# Substitutions in a minibinder against a Nocardiopsis replication-relaxation protein

The starting design was a 68-residue minibinder that rested its second and third helices, and the loop between them, against a replication-relaxation protein from Nocardiopsis. The target sequence may represent a single domain of that protein.

Target sequence: MNEYEQTLSRLAPRITDRDRQILVGLWEHQVMTTHHLHRIYFPDAGPRRARSRLLSLYRYGLLNRFRRHAHDRNAPDHWILSPTGAVLVALYQDKDPEELNFRSDRALALAHSPRLDHILGLAETRALFLEDAREVGADLLRWRSERECKERWGRYIRPDALVRWEEGEVVLDAFVEYDTGTEPLTQLKRKMSGYALLAQTSKLPSIVLFIVHSDKREDNAARKLASACTGTVGVYLTTHHRLAVEGAGAPIWRLAHCRDRVELCDIPNAYPCEEKGNSSSW

Starting binder sequence: MEFKVPEEVLERMSPKAQRYLEFFLKFIKSQGIESISPEFYQFFVEFFAKEAGITPEEMERIIEEAVK

Co-folded model of the target and the binder:
């Protein structure tokens, strides 16, 4: 906890640790619905408690909201940071506000952005990984956002996320690529050179989890990406549907060069828990 | 700094705290003070006052003058 964070805790006692996590989460993900925030930050509480707390943060001036279709009263609230919320995040992370590059007009413009489906898909994926970990007795030890991935590895590759999954006595570090189906398969293949370079430079394997929009897309992507599989680059695929219905911990992850589906804990690059420090750079 | 803040106040603040103050002043000027709760406005006033080694009352006057 940095000096500013300690000061904030003393001066604003009504902001809980969960509230801070919500603010940072909205910075990382840009937009999340009430449902995403409930599932990620209020796993042991009902949706009413999540809604009530989000409304409190909104009334404090820390959040803004929009609906994807303003005329649809049944559309869920989509939450974003306010400028005040962004200042608080900068203080929590000991960052210059300019490093956040937060702009209120851009945040609200997301309501009509072609990027919104990808942003929301990543939030859904995070929520599913967290929920599925609990169901199978695993732990999601780490989720690094697209922003963190760009900061850490952007000179090589910009993954949508990194996950650290602990199950039983093994830990897996894997990159996530969320696919809405609009990107040509050749662009997915071009990403693999970045992952290969990262693996070579870091001397750590790159395991990449592609989550694609359909079974047909999965088959086509698997064929296109099979040649990218090496001793240091692993490519696994699933669909949005399999992830949502069966869960991240189920045997849904297809190897690109064959049709076998495995669980995360069975991916060959998983390592014993006592060796977690050897992969902590992820 | 874009805003008129007394030099002796700025000199007591870390460069990072100065940038936070400038960002906060831009927010107040563009959005108005009503866009945040009085509780969080007072929180920021007290935070900047502590960083600058002055009273919250003095800091509030400085903020009000800077955003006129």

From binder helix 3, Phe40, Phe43, Phe44 and Phe47 covered a largely nonpolar surface that included target Leu11, Leu62, Val87 and Leu91. From helix 2, Tyr20 lay among target Tyr4, Leu91 and Pro97, while Phe23 and Phe27 reached target Val87 and Pro83, respectively. Binder Lys16, Arg19 and Glu39 formed salt bridges with target Asp94, Asp96 and Arg14, in that order.

All structures were computed, and every effect came from comparing predicted complexes rather than from measurement. Each variant was made from, and compared with, the best design up to that point, called the working design.

Variant 1. Phe23Ala+Phe43Ile was predicted to bind more tightly than the starting design. In helix 2, Phe23 had rested on target Val87 and Pro97, whereas the alanine met target Leu100. In helix 3, Ile43 kept the contacts with target Leu11 and Ala12 but no longer reached Leu8. Elsewhere, binder Gln31 gained a hydrogen bond to the backbone of target Ser104, and binder Arg19 lost its salt bridge to target Asp96. Removing two bulky rings may have let the helices settle differently, though neither substitution could be credited alone. Both were carried forward.

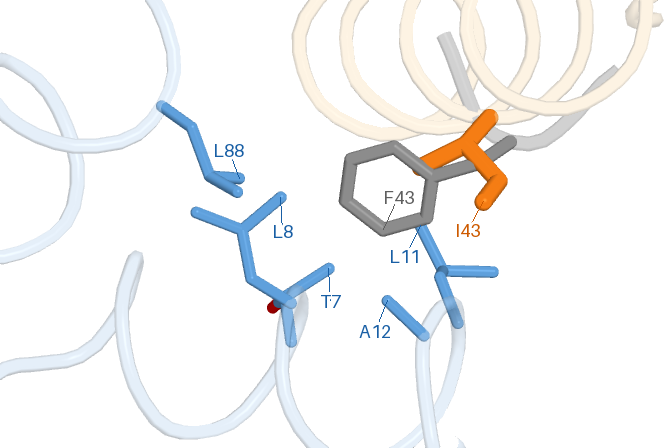
Phe43Ile is shown near target Leu8, Leu11 and Ala12, with the old side chain in gray, the new one in orange and target residues in blue. Only one of the repeated predictions is pictured each time, with dashes for its possible hydrogen bonds; the text follows the consensus of the predictions, so the two can differ.

Variant 2. Ser37Lys was expected to reduce affinity sharply. Ser37, in the loop before helix 3, had formed a hydrogen bond with the backbone of target Tyr60. The variant could not be placed reliably on the target, so its contacts were unknown. A short hydroxyl side chain can bond to a backbone at close range, and a long, charged lysine probably could not fit the same space. Serine was retained.

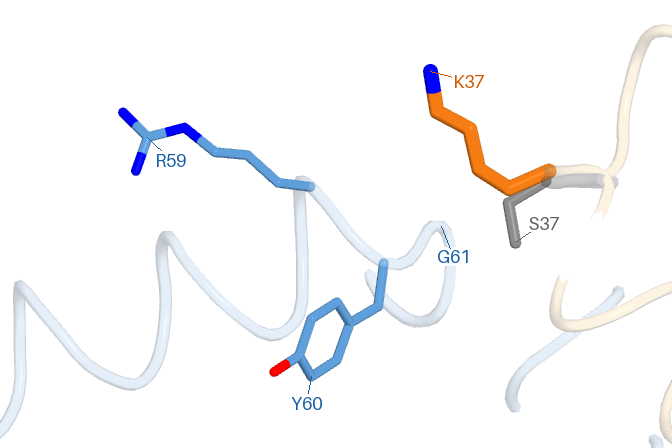
Ser37Lys is laid onto the earlier design's pose beside target Arg59, Tyr60 and Gly61.

Variant 3. With Tyr20His, computed binding went up. The tyrosine in helix 2 had touched target Tyr4, Ala90, Leu91 and Pro97 and hydrogen-bonded to the backbone of Ala90 and Lys95. Histidine stayed against Tyr4 and Leu91 and made hydrogen bonds to target Tyr4 and Asp94, although binder Gln31 lost its hold on target Ser104. A smaller ring with two nitrogens may have better suited this partly polar site. His20 joined the working design.

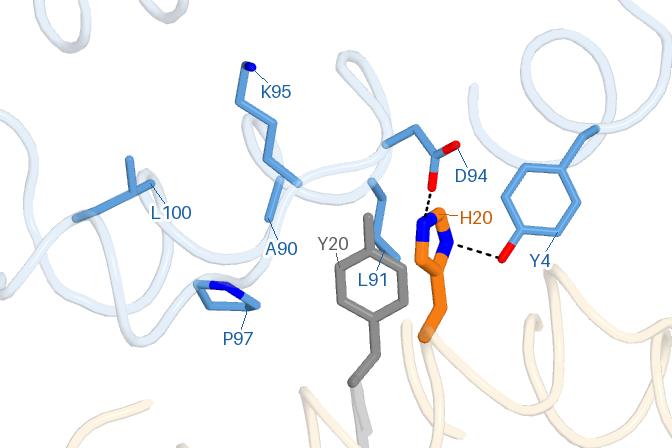
Tyr20His is shown among target Tyr4, Ala90, Leu91, Asp94, Lys95 and Pro97.

Variant 4. Lys16Ser was predicted to destabilize the complex greatly. Lys16, early in helix 2, had lain against target Tyr4 and Asp94, and no dependable binding arrangement emerged with serine. Lysine offers a hydrocarbon stem to an aromatic ring and a positive tip to a carboxylate, so the loss of both features was a plausible cause. The working design kept Lys16.

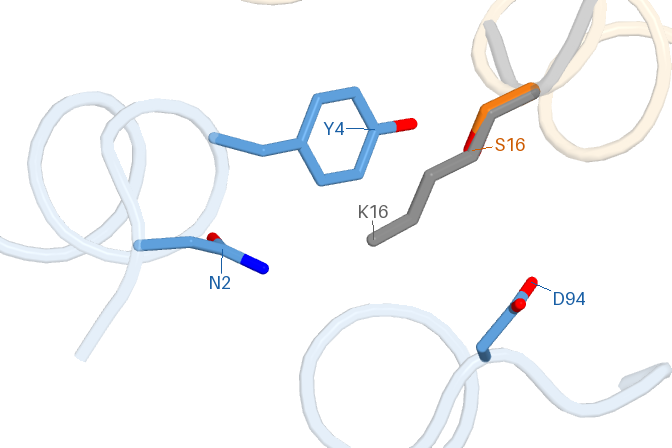
Lys16Ser is superimposed on the earlier design's pose, with target Asn2, Tyr4 and Asp94.

Variant 5. Glu46Gln was expected to enhance affinity. This helix 3 position touched target Leu11 both before and after, so the contacts did not explain the gain. One possibility was that a neutral amide cost less than a carboxylate to shield from water beside a leucine. The substitution was adopted.

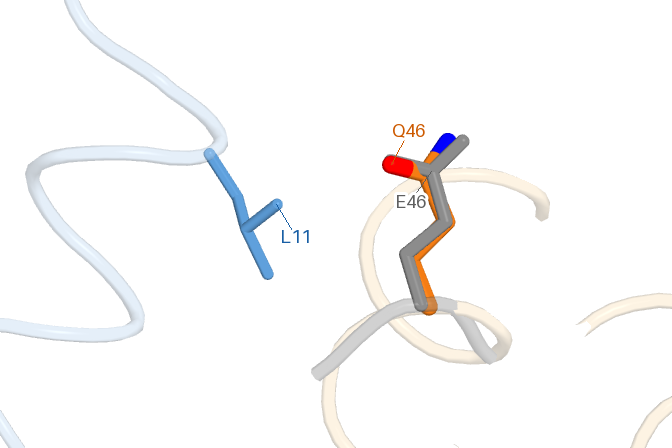
Glu46Gln is shown next to target Leu11.

Variant 6. Ile43Leu sent computed binding steeply down. Leucine met the same target residues as isoleucine, Leu11 and Ala12, but binder Ala23 lost contact with target Leu100 and binder Phe47 with target Leu91. The two isomers differ only in where they branch, which suggested that side-chain shape here influenced how the rest of the binder was seated. Ile43 stayed.

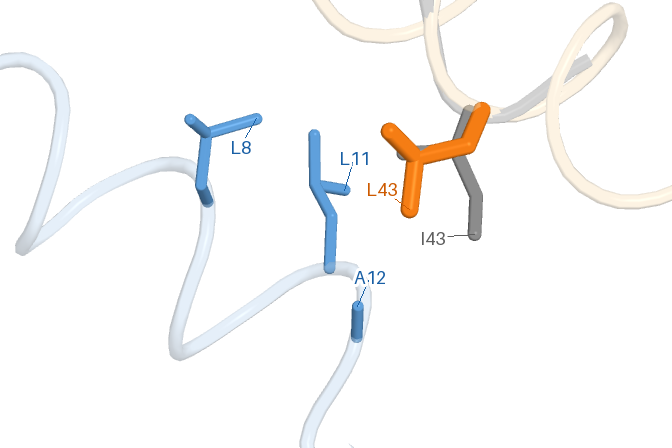
Ile43Leu is shown with target Leu8, Leu11 and Ala12.

Variant 7. The Phe47Arg variant was predicted to bind far more weakly. From helix 3, the phenylalanine had spanned target Tyr4, Thr7, Leu8, Leu11 and Leu91, bridging two segments of the target chain. With arginine, the binder's placement was uncertain. The likely difficulty was that a charged, strongly hydrated group replaced a ring in a mostly hydrophobic pocket. The variant was set aside.

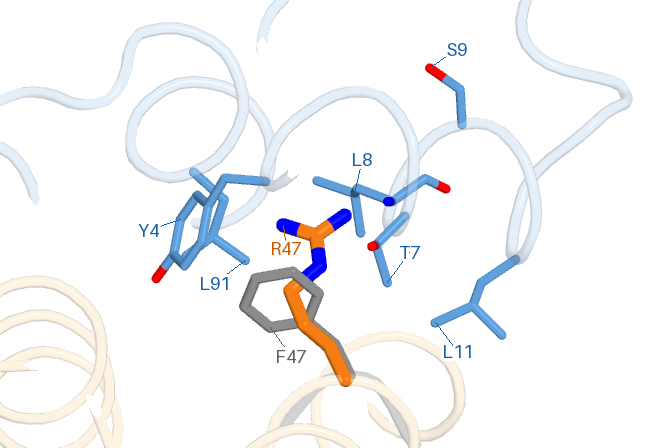
Phe47Arg is overlaid on the earlier design's pose among target Tyr4, Thr7, Leu8, Leu11 and Leu91.

Variant 8. His20Ile was expected to cause a large reduction in affinity. In this comparison, histidine hydrogen-bonded to target Tyr4 and the backbone of Lys95, and also touched Leu91 and Pro97. Isoleucine kept only nonpolar contact with Tyr4 and Leu91, and binder Ala23 parted from target Leu100. Since both tyrosine and histidine had made hydrogen bonds here, the site appeared to prefer a flat ring with polar atoms over a branched hydrocarbon. His20 remained.

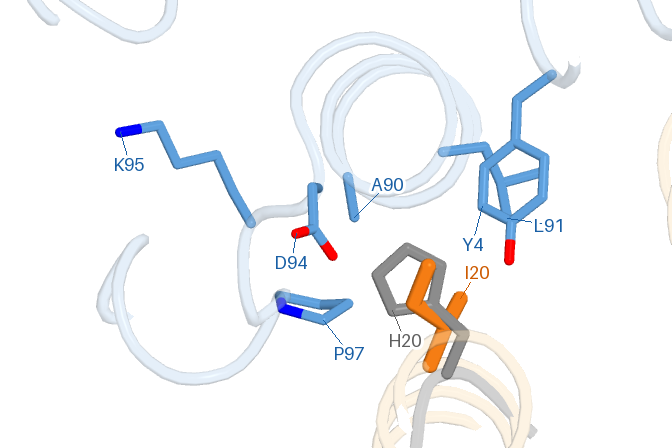
His20Ile is shown beside target Tyr4, Leu91, Asp94, Lys95 and Pro97.

Variant 9. Ser30Gln left computed binding essentially unchanged. Ser30, late in helix 2, had no consistent partner on the target, and the longer glutamine only grazed target Asn101. The position probably lay at the rim of the interface, where either polar side chain could remain in water. The substitution was not carried forward.

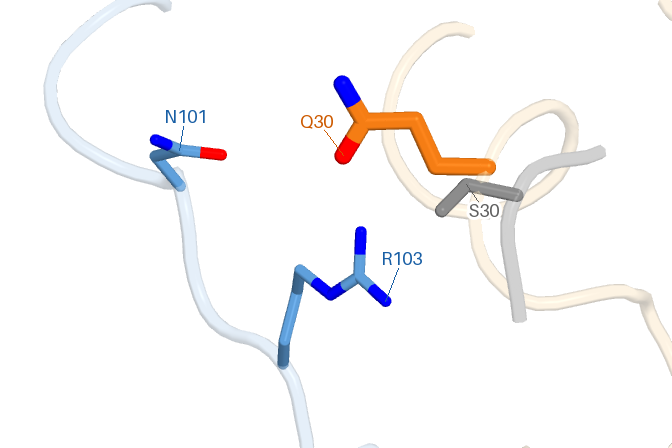
Ser30Gln is shown near target Asn101 and Arg103.

Variant 10. Gln31Glu was predicted to stabilize the complex. In the working design, this helix 2 glutamine had merely brushed target Phe102 and Arg103. Glutamate formed hydrogen bonds with both the backbone and the side chain of Ser104 in the same target loop. A carboxylate is a strong acceptor for backbone NH and hydroxyl groups, which may have outweighed a new approach of like charges between binder Glu51 and target Glu3. Glu31 entered the working design.

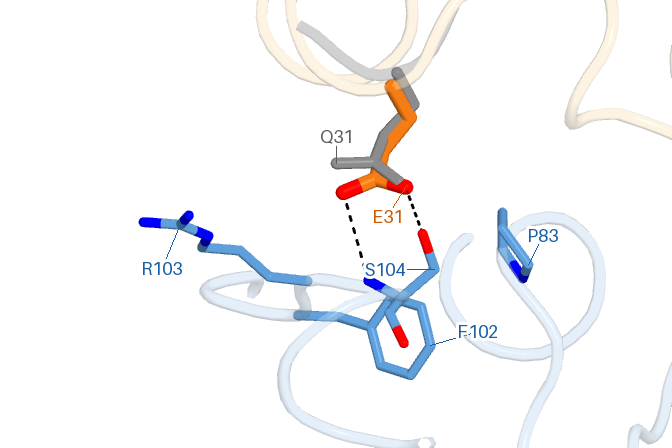
Gln31Glu is shown with target Pro83, Phe102, Arg103 and Ser104.

Variant 11. Computed binding went down with Phe40Met. The ring, early in helix 3, had contacted target Ala12, Ile15, Leu62, Thr84 and Leu88, of which methionine kept only Leu62. Contacts also shifted along helix 2, where binder His20 lost a hydrogen bond to target Asp94 and binder Lys16 gained one to that residue's backbone. Although hydrophobic, methionine was probably too slender to fill this broad pocket. Phe40 was kept.

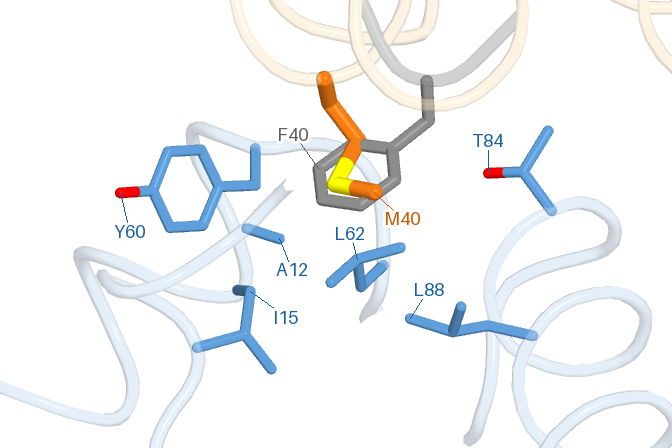
Phe40Met is shown among target Ala12, Ile15, Tyr60, Leu62, Thr84 and Leu88.

Variant 12. With Val45Ala, the binder was predicted to bind much more weakly. Neither residue at this helix 3 position made lasting contact with the target, so direct interactions did not account for the result. Farther away, binder Glu31 lost its hydrogen bond to the backbone of target Ser104. Valine may have supported the binder's own fold and thereby the spacing of its helices. It was left in place.

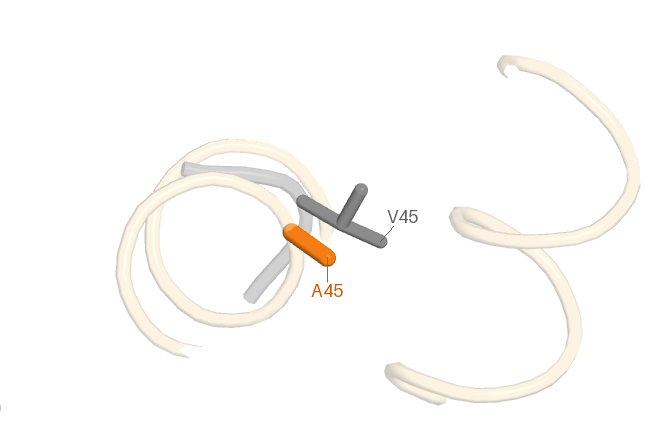
Val45Ala is shown with no target residue near enough to be drawn.

Variant 13. Ala17Glu was predicted to destabilize the complex severely. Both side chains only skimmed target Tyr4, but their neighbors in helix 2 rearranged. Binder Lys16, Arg19 and His20 lost packing against target Asp94, Pro97 and Leu91, respectively, while new contacts included a hydrogen bond from His20 to target Tyr4. A larger, charged residue may have nudged this end of the helix out of position. Ala17 was retained.

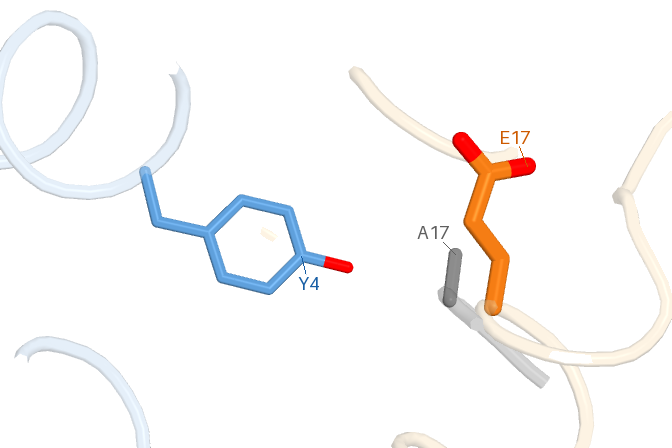
Ala17Glu is shown beside target Tyr4.

Variant 14. Phe27Leu was expected to enhance affinity. The helix 2 phenylalanine had touched target Pro83, Val87, Leu100 and Phe102, and leucine kept Pro83 and Phe102. Binder Glu31 came against target Phe102 and binder Glu51 against target Tyr4, while the salt bridge to target Asp94 passed from binder Lys16 to Arg19. Binder Arg19 and Ala23 both left target Pro97. Since leucine itself touched less of the target, the benefit may have come from how the surrounding residues resettled. Leu27 was adopted.

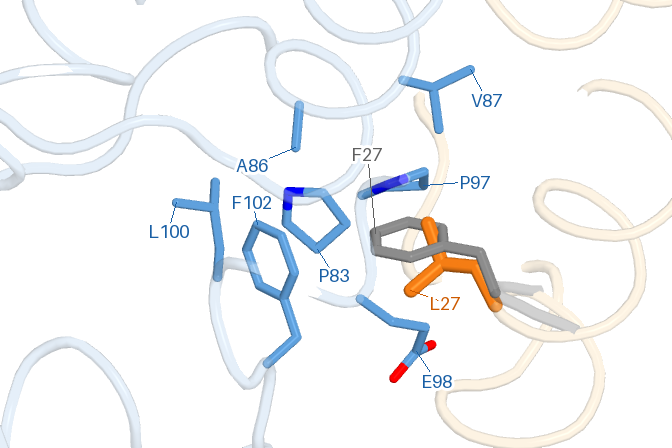
Phe27Leu is shown with target Pro83, Val87, Leu100 and Phe102.

The best design overall was variant 14, which carried Tyr20His+Phe23Ala+Phe27Leu+Gln31Glu+Phe43Ile+Glu46Gln. It was predicted to bind far more tightly than the starting design, and its interface was modelled with confidence.

Final binder sequence: MEFKVPEEVLERMSPKAQRHLEAFLKLIKSEGIESISPEFYQIFVQFFAKEAGITPEEMERIIEEAVK

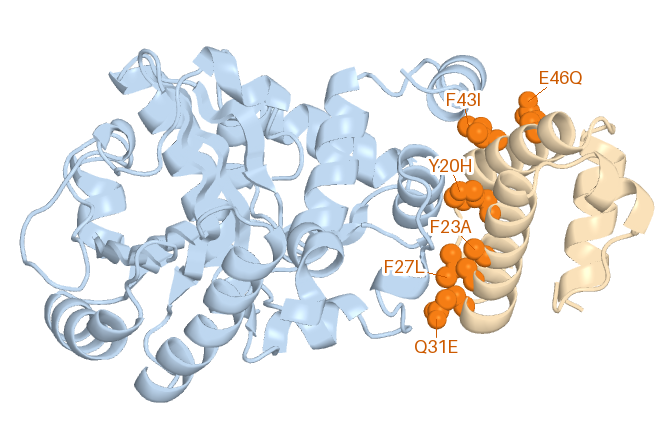
The whole final complex is shown with the target in pale blue, the binder in pale orange and the side chains that differ from the start as orange spheres.

Against this target, the predictions favored a hydrophobic face on binder helix 3, with aromatic rings at positions 40 and 47. Phe40 occupied the pocket around target Ile15 and Leu62, and Phe47 the one around target Tyr4, Leu8 and Leu91. Binder Phe44, never varied, covered target Thr84, Val87, Leu88 and Leu91. Beside target Leu11, isoleucine was strongly preferred to leucine at binder position 43, and neutral glutamine was preferred to glutamate at 46.

Along helix 2, the predictions favored less bulk and well-placed polar groups: a hydrogen-bonding histidine at 20, leucine at 27 and alanine at 23, the last tested only together with Ile43. They also favored lysine at 16 near target Asp94, glutamate at 31 by the target loop from Phe102 to Ser104, and a small serine at loop position 37 against the backbone of target Tyr60. The changes they argued against were long, charged side chains at binder positions 17, 37 and 47, a purely aliphatic residue at 20, methionine in place of the ring at 40, and shorter side chains at 16 or 45, even though the latter made no regular contact with the target.